An antibody Fv modelled against a plasmid stabilization system protein from Aeoliella mucimassa

The surface covered by the binder spans the target's N-terminal helix, the adjoining strands and several loops. It combines exposed hydrophobic side chains with charged groups, among them a glutamate on the helix and arginines toward the C-terminus. The target is a plasmid stabilization system protein from Aeoliella mucimassa, possibly a single domain of it, and the binder is an antibody Fv. All structures are predictions, and all outcomes are computed from their interfaces rather than measured.

Target sequence: MQNALGETLSQIERSPYLGEQYDHPKLHNVRRVLVNRYSNYSLYYQVNESSILVIRAIHNARQIDSALATPP

Starting design: VH: QVQLVESGPALVKPTQTLTLTCSFSGFSLDDDNVLLSWIRQPPGKALEWLALIWPADLTLYSSSLKTRLTISKDTSKSQVVLTMTNMDPVDTATYYCARQRSDDLFSYYPFDLWGRGTLVTVSS VL: QPVLTQPPSASGTPGQRVTISCSGSSSKIGRLPISWYQQVPGTAPKLLIYGNNKRPSGVPDRFSGSKSATSASLAISGLQSEDEADYYCAAYALSSSSGNVFGGGTKLTVL

Folding the sequences together gives this model.
């Protein structure tokens, strides 16, 4: 059985710019993709020097800016 | 009371399947800023991450062990279950469940709550 | 195959400042945000530092973290006898092949 999150991660690792650009007030170079077979969730990641840093998976109905940028 | 408690057999024979249960209380796995992992530690050795599960049943496994591991949850029982097949004496370890929680972008899901661990010995 | 390298041991005397290093075996892993855990023998690990340098509520401020490009450090100032424990760094390395990575651990002895 294929792991949906693992498949999505493999895709963005092969093609870091596959996800659509997400403009965030504090974060730069953020992109997002839908999680394979879990289209209610988006995987948010940053692209730096051709490598990726995965931030988190977020349910698409959430208020995304606050979920990603909740400074102390 | 927020806590995690691991349970399962203390002794397993080689080739058997290990099933471990993590019972959690005082928080919910329905919040997508929370996930739960299993980590093991052979006696006198380093921590080794095994698997994680998100609220939507999104899972990831350690690449070296993924063919032997299955993680699942039963929200009606407030439990997460780890199954590990074909146990071997090198798998003798204390097994921990731990919560990962990310309250902001710069926390990156630290392990902020740990169970006490359960020692599993694999021996004939 | 650990991808985060720590010295296996460290030592200090009460009142001193001790640092423990954590470095990545590759630039990808070494650039990830680092958390630190204390494990007193016979007990579960406890979170000390997350996000390289942030301290959760309840952790004394004599514990601090820092990070350069591919190397992180845990510093313990005002060393106390109860600080004798194992210390682990970890990275949240969500990838198709791994979700989390721990360093090999450092045994700190208080002399």

Numbering is sequential along each chain and follows no antibody scheme. Residues marked heavy or light belong to the binder, and unmarked residues to the target. In the starting model, CDR-H2 covers Leu5, Leu9, Val35, Tyr38 and Tyr41, while CDR-H3 meets Leu27, Leu53, Arg56 and Leu68. CDR-H1 forms a salt bridge with Arg62, and CDR-L3 reaches Val54 and the helix around Glu13. Each variant is built from and compared with the parent, the best design up to that point. Edits come in pairs, so an outcome belongs to both together.

Heavy L58Q + light Y92M ranks far lower than the starting design, which remains the parent. Heavy Leu58 in CDR-H2 lies against Leu5, Val35 and Tyr38, whereas light Tyr92 in CDR-L3 only grazes Val54 and Ile55. The variant cannot be placed reliably on the target. A polar amide plausibly suits the leucine's hydrophobic surroundings poorly, although the lost aromatic ring may also matter.

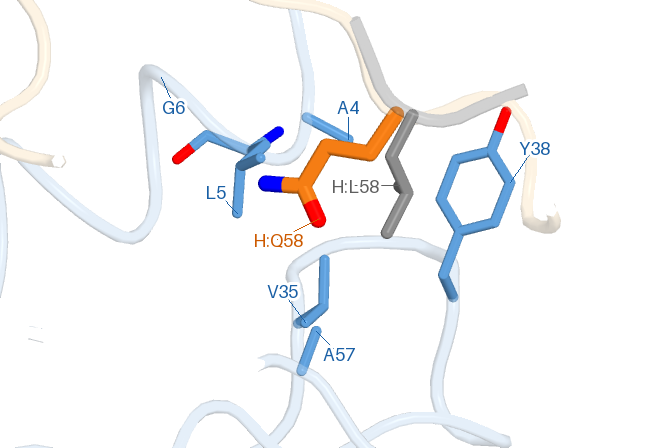
Heavy L58Q is laid onto the parent's pose near Leu5, Val35 and Tyr38, with the old side chain gray, the new one orange and target residues blue. The close-ups each come from a single predicted structure, whose polar contacts are dashed; only those that persist from model to model count as bonds in the text.

Heavy T59V + light L94I is predicted to be helpful and becomes the parent. Heavy Thr59 in CDR-H2 hydrogen bonds to Asn3 through its backbone, while the valine merely brushes Asn3 and Leu5. Light Ile94 in CDR-L3 keeps the leucine's hydrophobic contact with Val54. Elsewhere, heavy Ser102 gains hydrogen bonds to Arg56, and light Arg31 settles against Glu49. The benefit may therefore come from a small adjustment of the wider interface.

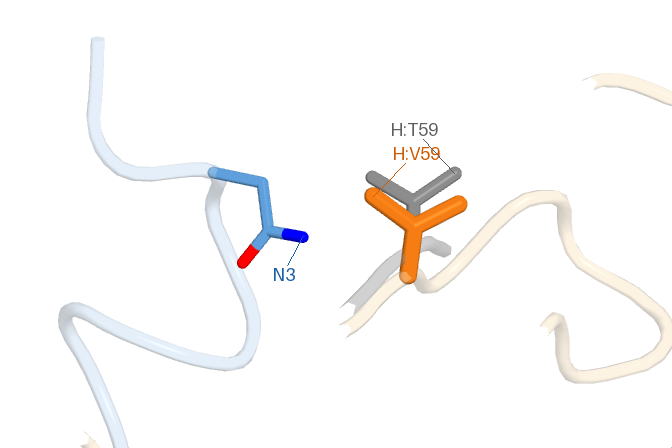
Heavy T59V is shown beside Asn3.

Heavy D57L + heavy L60I is computed to be strongly unfavorable and is discarded. Within CDR-H2, heavy Asp57 has only marginal contact with Tyr38, and heavy Leu60 rests on Leu5 and Leu9. No dependable arrangement emerges for the variant. Isoleucine branches closer to the backbone than leucine and may fit the helix less well, while removing the aspartate could alter the loop's shape.

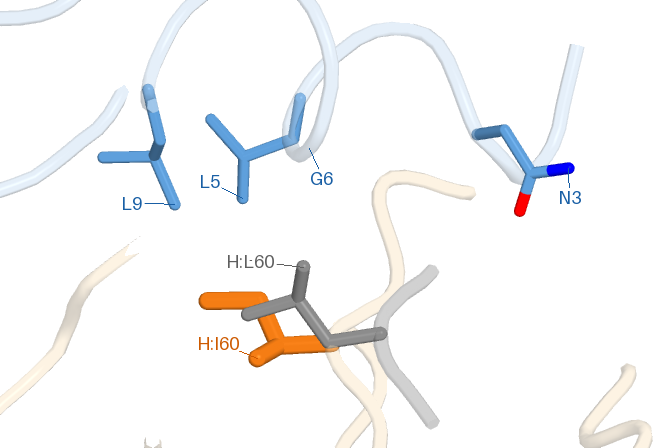
Heavy L60I appears with Asn3, Leu5, Gly6 and Leu9.

With heavy D104Y + light S95N, the design is inferior by the score, and the parent stands. Heavy Asp104 in CDR-H3 contacts Pro71, and the tyrosine contacts Pro72 instead. Light Asn95 in CDR-L3, like the serine, hardly reaches Leu9 and Glu13. Heavy Asn33 gains a hydrogen bond to Arg56 and light Ile94 gains contact with Leu9, but heavy Ser102 loses its bonds to Arg56 and heavy Leu105 leaves Leu27. These CDR-H3 losses appear to outweigh the gains.

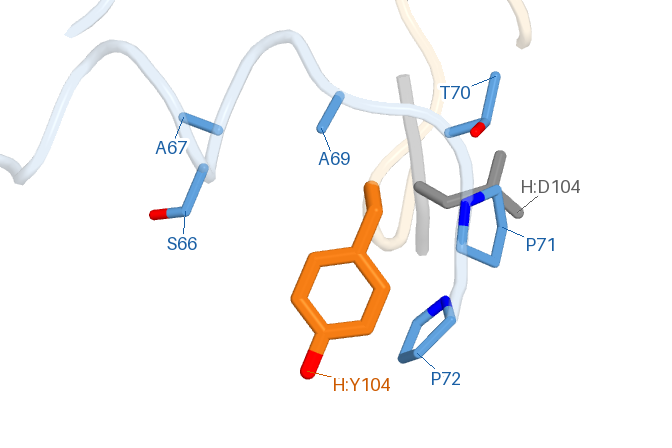
Heavy D104Y is shown near Pro71 and Pro72, with the parent laid onto the new pose.

Heavy L58T + light P33H is expected to reduce affinity sharply and is dropped. In the parent, heavy Leu58 covers Leu5 and Tyr38, and light Pro33 in CDR-L1 sits against Leu53. The variant's placement is too uncertain to assign contacts. Both edits put more polar side chains against hydrophobic surface, a likely cost, and threonine also has less reach than leucine.

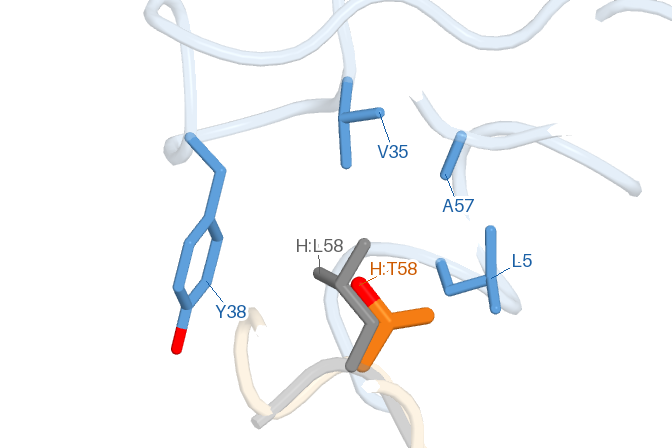
Heavy L58T is laid onto the parent's pose beside Leu5, Val35 and Tyr38.

Heavy D104P + light Y92K also ranks far lower, leaving the parent in place. Heavy Asp104 touches Pro71, and light Tyr92 now lies across Leu53 and Val54 and hydrogen bonds to the Val54 backbone. The prediction does not settle on a complex for the variant. Proline may constrain CDR-H3 awkwardly, and a flexible, charged lysine is probably a poor substitute for a ring over hydrophobic strand residues.

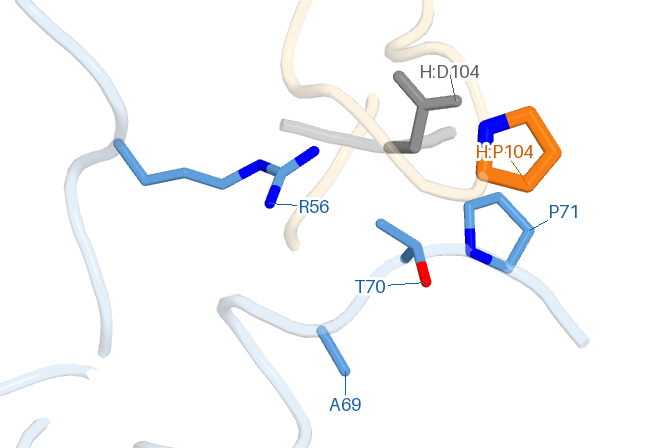
Heavy D104P is laid onto the parent's pose near Arg56 and Pro71.

Heavy A56T + light I94V is predicted to be very harmful and is not kept. Heavy Ala56 in CDR-H2 meets Tyr41 in the parent, and light Ile94 meets Val54. The variant has no trustworthy orientation. Valine shortens the hydrophobic reach toward Val54, and threonine adds a branch beside the CDR-H2 backbone, but the contacts do not explain so large a drop.

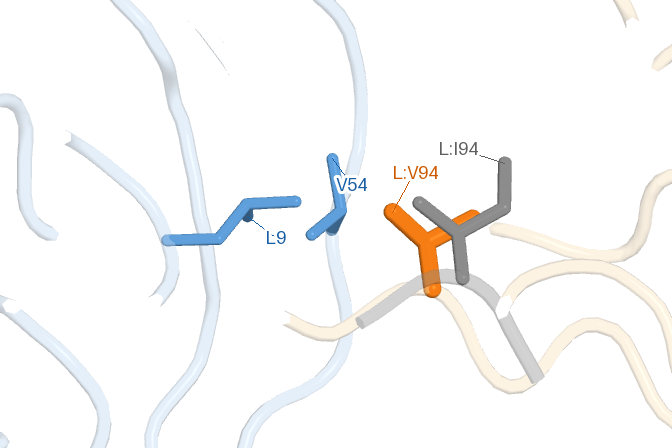
Light I94V is drawn with Leu9 and Val54.

Heavy P55S + light R31N is superior by the score and is carried forward as the parent. Heavy Pro55 in CDR-H2 has no consistent target contact, while the serine skims Tyr41 and Arg62. Light Arg31 in CDR-L1 gives up its salt bridge with Glu49, and the asparagine only brushes Asn48, Ser51 and Leu53. Heavy Asn33 gains a hydrogen bond to Arg56. The salt bridge thus seems dispensable, and removing the proline may let CDR-H2 settle more comfortably.

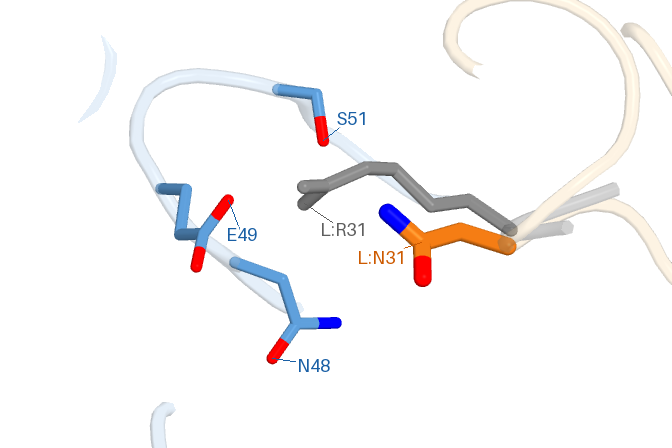
Light R31N is shown with Asn48, Glu49 and Ser51.

For heavy A56V + light Y92R, the computed effect is highly unfavorable, and the parent is retained. Heavy Val56 preserves the alanine's contact with Tyr41. Light Arg92 keeps the hydrogen bond to the Val54 backbone but loses the tyrosine's packing against Leu53 and Val54. Heavy Ser102 also loses its backbone bond to Arg56, and heavy Asp104 leaves Pro71. This suggests that the hydrogen bond alone cannot stand in for the ring.

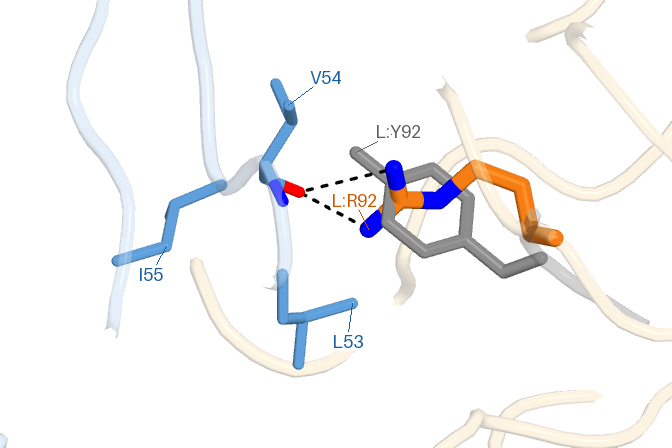
Light Y92R appears beside Leu53, Val54 and Ile55.

Heavy Y109Q + light S96N is expected to reduce affinity greatly and is set aside. Heavy Tyr109 in CDR-H3 both lies against Arg56 and hydrogen bonds to it, whereas glutamine scarcely reaches it. Light Ser96 in CDR-L3 nestles against Leu9 and Ser10 and bonds to Glu13 through side chain and backbone; asparagine retains only the backbone bond. Light Asn31 gains contact with Asn48, but heavy Leu105 leaves Leu27, and light Tyr92 loses Leu53 and its bond to Val54. Separate anchors seem to loosen together.

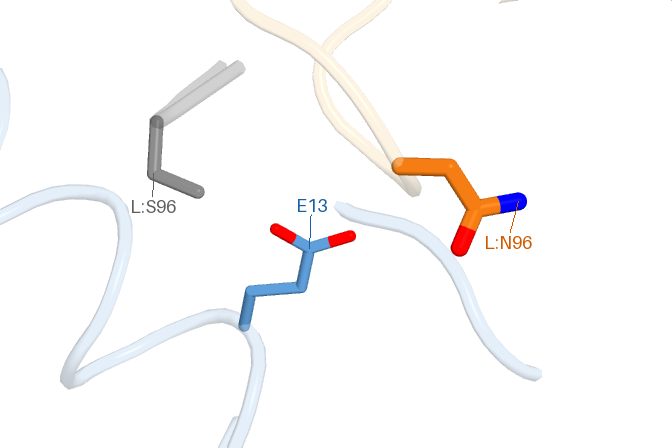
Light S96N is shown at Glu13, with the parent laid onto the new pose.

Heavy D32E + heavy A56W ranks higher and replaces the parent. Heavy Glu32 in CDR-H1 maintains the aspartate's salt bridge with Arg62, though not its contact with Ile58. Heavy Trp56 gives up the alanine's place on Tyr41 and only grazes Met1. Around it, heavy Ser55 moves against Tyr41, heavy Asp57 hydrogen bonds to Tyr41, and heavy Trp54 trades Leu5 for Val54. Any gain from the tryptophan is probably indirect, through a reseating of CDR-H2.

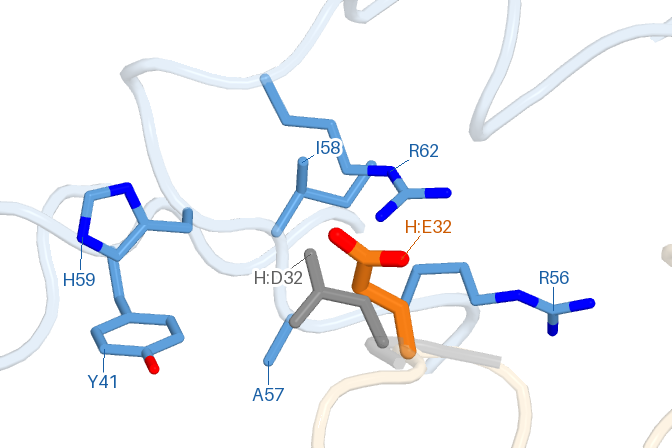
Heavy D32E is drawn with Tyr41, Arg56, Ile58 and Arg62.

Heavy S55A + light S96K is markedly inferior by the score and is not adopted. Heavy Ser55 contacts Tyr41 and bonds to it through the backbone, and light Ser96 holds its place at Leu9, Ser10 and Glu13. The variant yields no credible complex. Lysine could in principle pair with Glu13, but it may be too long for a site that accommodates serine. The effect of the alanine cannot be separated.

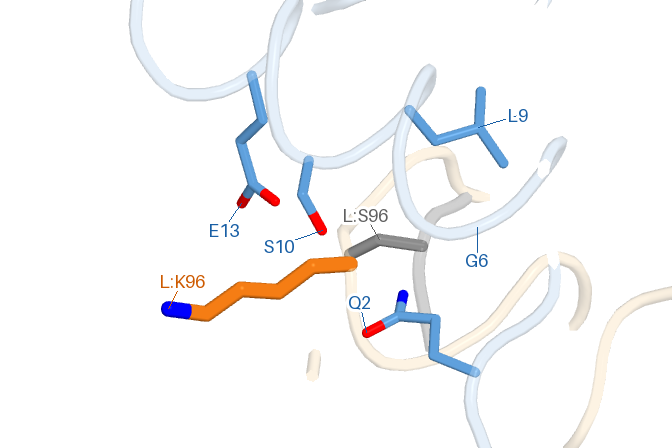
Light S96K is shown with Gly6, Leu9, Ser10 and Glu13.

Heavy S102N + heavy S107P is predicted to be harmless but no real improvement, so the parent stays. In CDR-H3, heavy Asn102 loses the serine's hydrogen bond to Arg56, while heavy Pro107 covers Leu53, Val54 and Ile55, where the serine had no lasting contact. Heavy Leu105 gains Lys26 and a backbone bond to Arg56, and heavy Phe106 moves from Leu27 to Leu53. Heavy Tyr108 leaves Leu53, and heavy Tyr109 loses its bond to Arg56. Gains and losses apparently cancel.

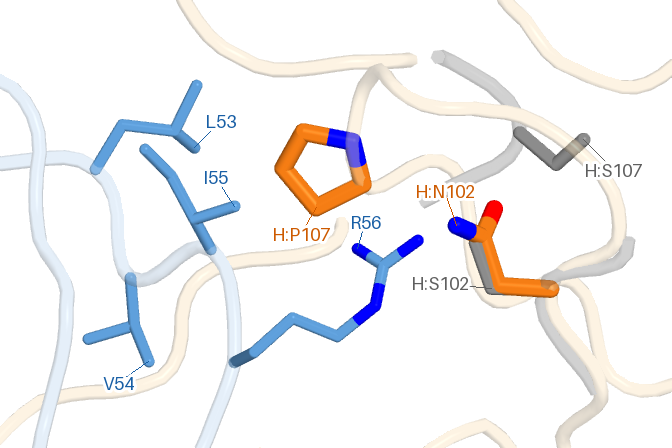
Heavy S107P + heavy S102N is shown along Leu53, Val54, Ile55 and Arg56, with the parent laid onto the new pose.

Heavy Y61F + light Y92R ranks far below the parent and is discarded. Heavy Tyr61 in CDR-H2 hydrogen bonds to the Met1 backbone and rests on Asn3; phenylalanine, lacking the hydroxyl, keeps only a faint contact with Met1. Light Arg92 again retains the bond to Val54 without the ring's packing. Heavy Trp54 leaves Val54, heavy Phe106 leaves Leu27, and heavy Asp104 loses a backbone bond to Arg56. The recurrence casts suspicion on the arginine without isolating it.

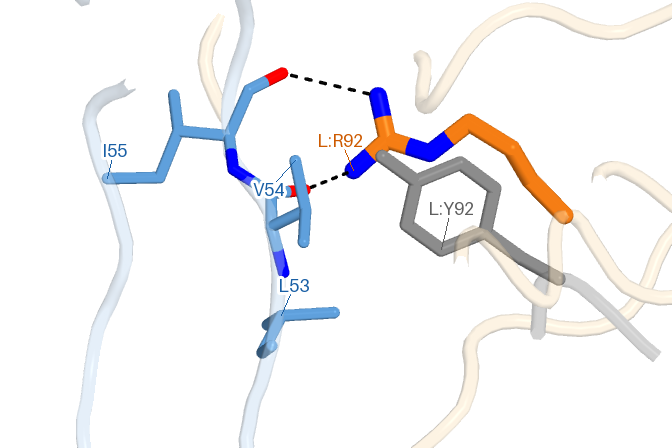
Light Y92R is drawn against Leu53, Val54 and Ile55.

Heavy L58Q + light I94Y is computed to be severely unfavorable, and the parent is unchanged. Heavy Leu58 now lies against Tyr38 and Tyr41, and light Ile94 against Val54. The variant's position on the target is unresolved. Glutamine again replaces a hydrophobic contact with a polar group, and tyrosine may be too bulky where leucine and isoleucine both fit.

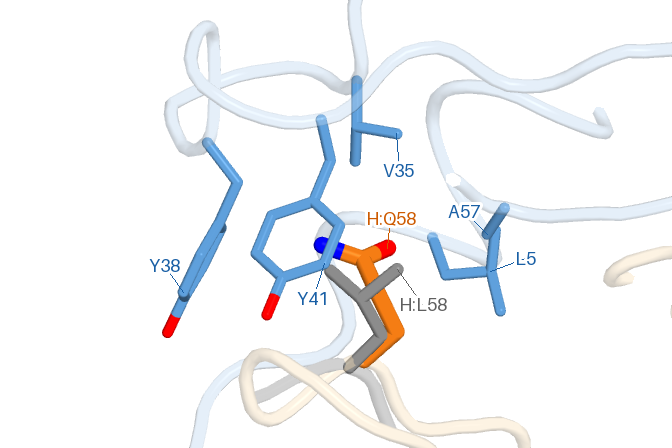
Heavy L58Q is laid onto the parent's pose among Leu5, Val35, Tyr38 and Tyr41.

A large reduction in affinity is expected from heavy D104I + light S95L, which is not retained. Heavy Asp104 bonds to Arg56 through its backbone, and light Ser95 sits at the fringe of Leu9 and Glu13. No convincing complex is predicted for the variant. Both edits introduce hydrophobic bulk in place of small polar residues, which may disturb the loops that present neighboring contacts.

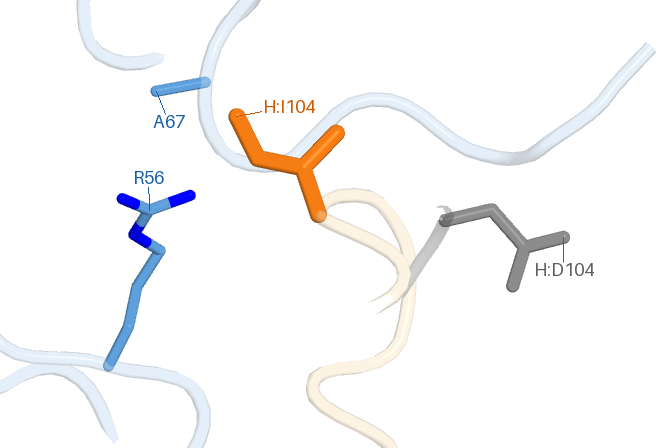
Heavy D104I appears with Arg56 and Ala67.

Heavy V59I + light S95M is predicted to be seriously harmful and is dropped. Heavy Val59 rests against Met1, while light Ser95 has only slight contact with Leu9 and Glu13. The variant cannot be positioned with confidence. Both side chains grow, so crowding is possible, but the parent's contacts offer no clear explanation.

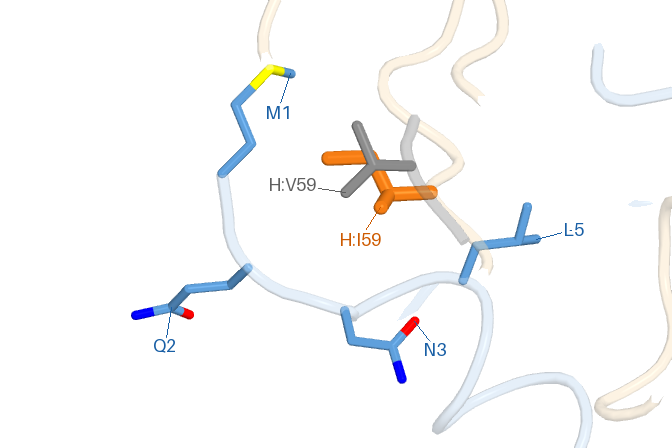
Heavy V59I is laid onto the parent's pose near Met1, Asn3 and Leu5.

Heavy L60I + heavy Y108F ranks much lower, and the parent holds. Heavy Ile60 loses the leucine's contact with Leu9, while heavy Phe108 in CDR-H3 extends the tyrosine's contact with Leu53 to Val54 and Ile55. The binder shifts: heavy Trp54 and heavy Trp56 reach Leu5, and heavy Trp56 also meets Tyr38. Heavy Trp54 leaves Arg56 and Ala57, however, and heavy Glu32 loses its salt bridge with Arg62. The new hydrophobic contacts apparently fail to compensate.

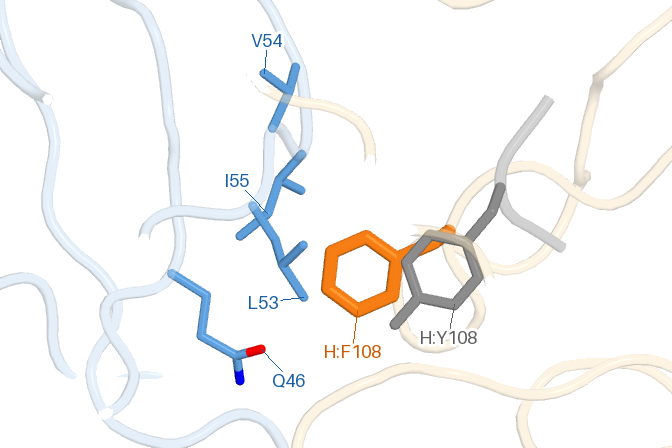
Heavy Y108F is shown with Gln46, Leu53, Val54 and Ile55.

The best design overall carries heavy D32E + P55S + A56W + T59V and light R31N + L94I. It ranks far higher than the starting design, and its predicted interface is moderately confident.

Final design: VH: QVQLVESGPALVKPTQTLTLTCSFSGFSLDDENVLLSWIRQPPGKALEWLALIWSWDLVLYSSSLKTRLTISKDTSKSQVVLTMTNMDPVDTATYYCARQRSDDLFSYYPFDLWGRGTLVTVSS VL: QPVLTQPPSASGTPGQRVTISCSGSSSKIGNLPISWYQQVPGTAPKLLIYGNNKRPSGVPDRFSGSKSATSASLAISGLQSEDEADYYCAAYAISSSSGNVFGGGTKLTVL

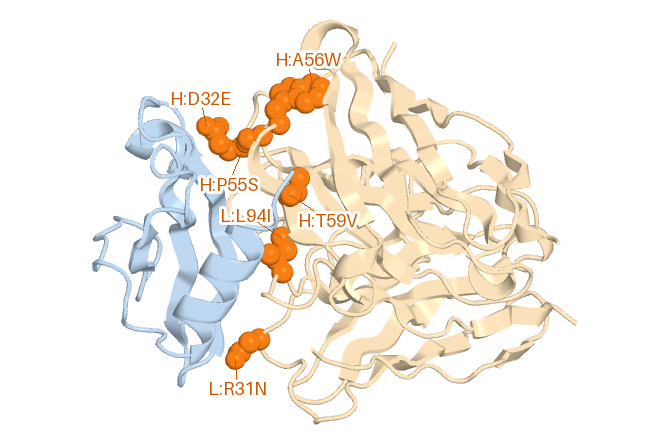
The final complex shows the target in pale blue, the binder in pale orange and side chains that differ from the start as orange spheres.

For this target, the predictions favor hydrophobic contacts framed by well-placed polar ones, with the caveat that no edit is tested alone. They favor leucine at heavy 58 against Tyr38 and Tyr41 and at heavy 60 against Leu9, with heavy Leu105 and heavy Phe106 covering Leu27. Along the strand at Leu53 and Val54, they favor tyrosine at light 92, which supplies both a ring and a hydrogen bond, and a medium aliphatic side chain such as isoleucine at light 94.

Among polar contacts, the predictions favor an acid at heavy 32 for Arg62, a small serine at light 96 for Glu13, and tyrosine at heavy 61 for the Met1 backbone. Arg56 is a hub, engaged by heavy Asn33, Ser102, Asp104 and Tyr109, and heavy Ser55 and Asp57 bond to Tyr41. The predictions disfavor variants with polar residues at heavy 58, isoleucine at heavy 60, threonine or valine at heavy 56, flexible chains at light 92, larger residues at light 95 or 96, or nonpolar and aromatic replacements at heavy 104.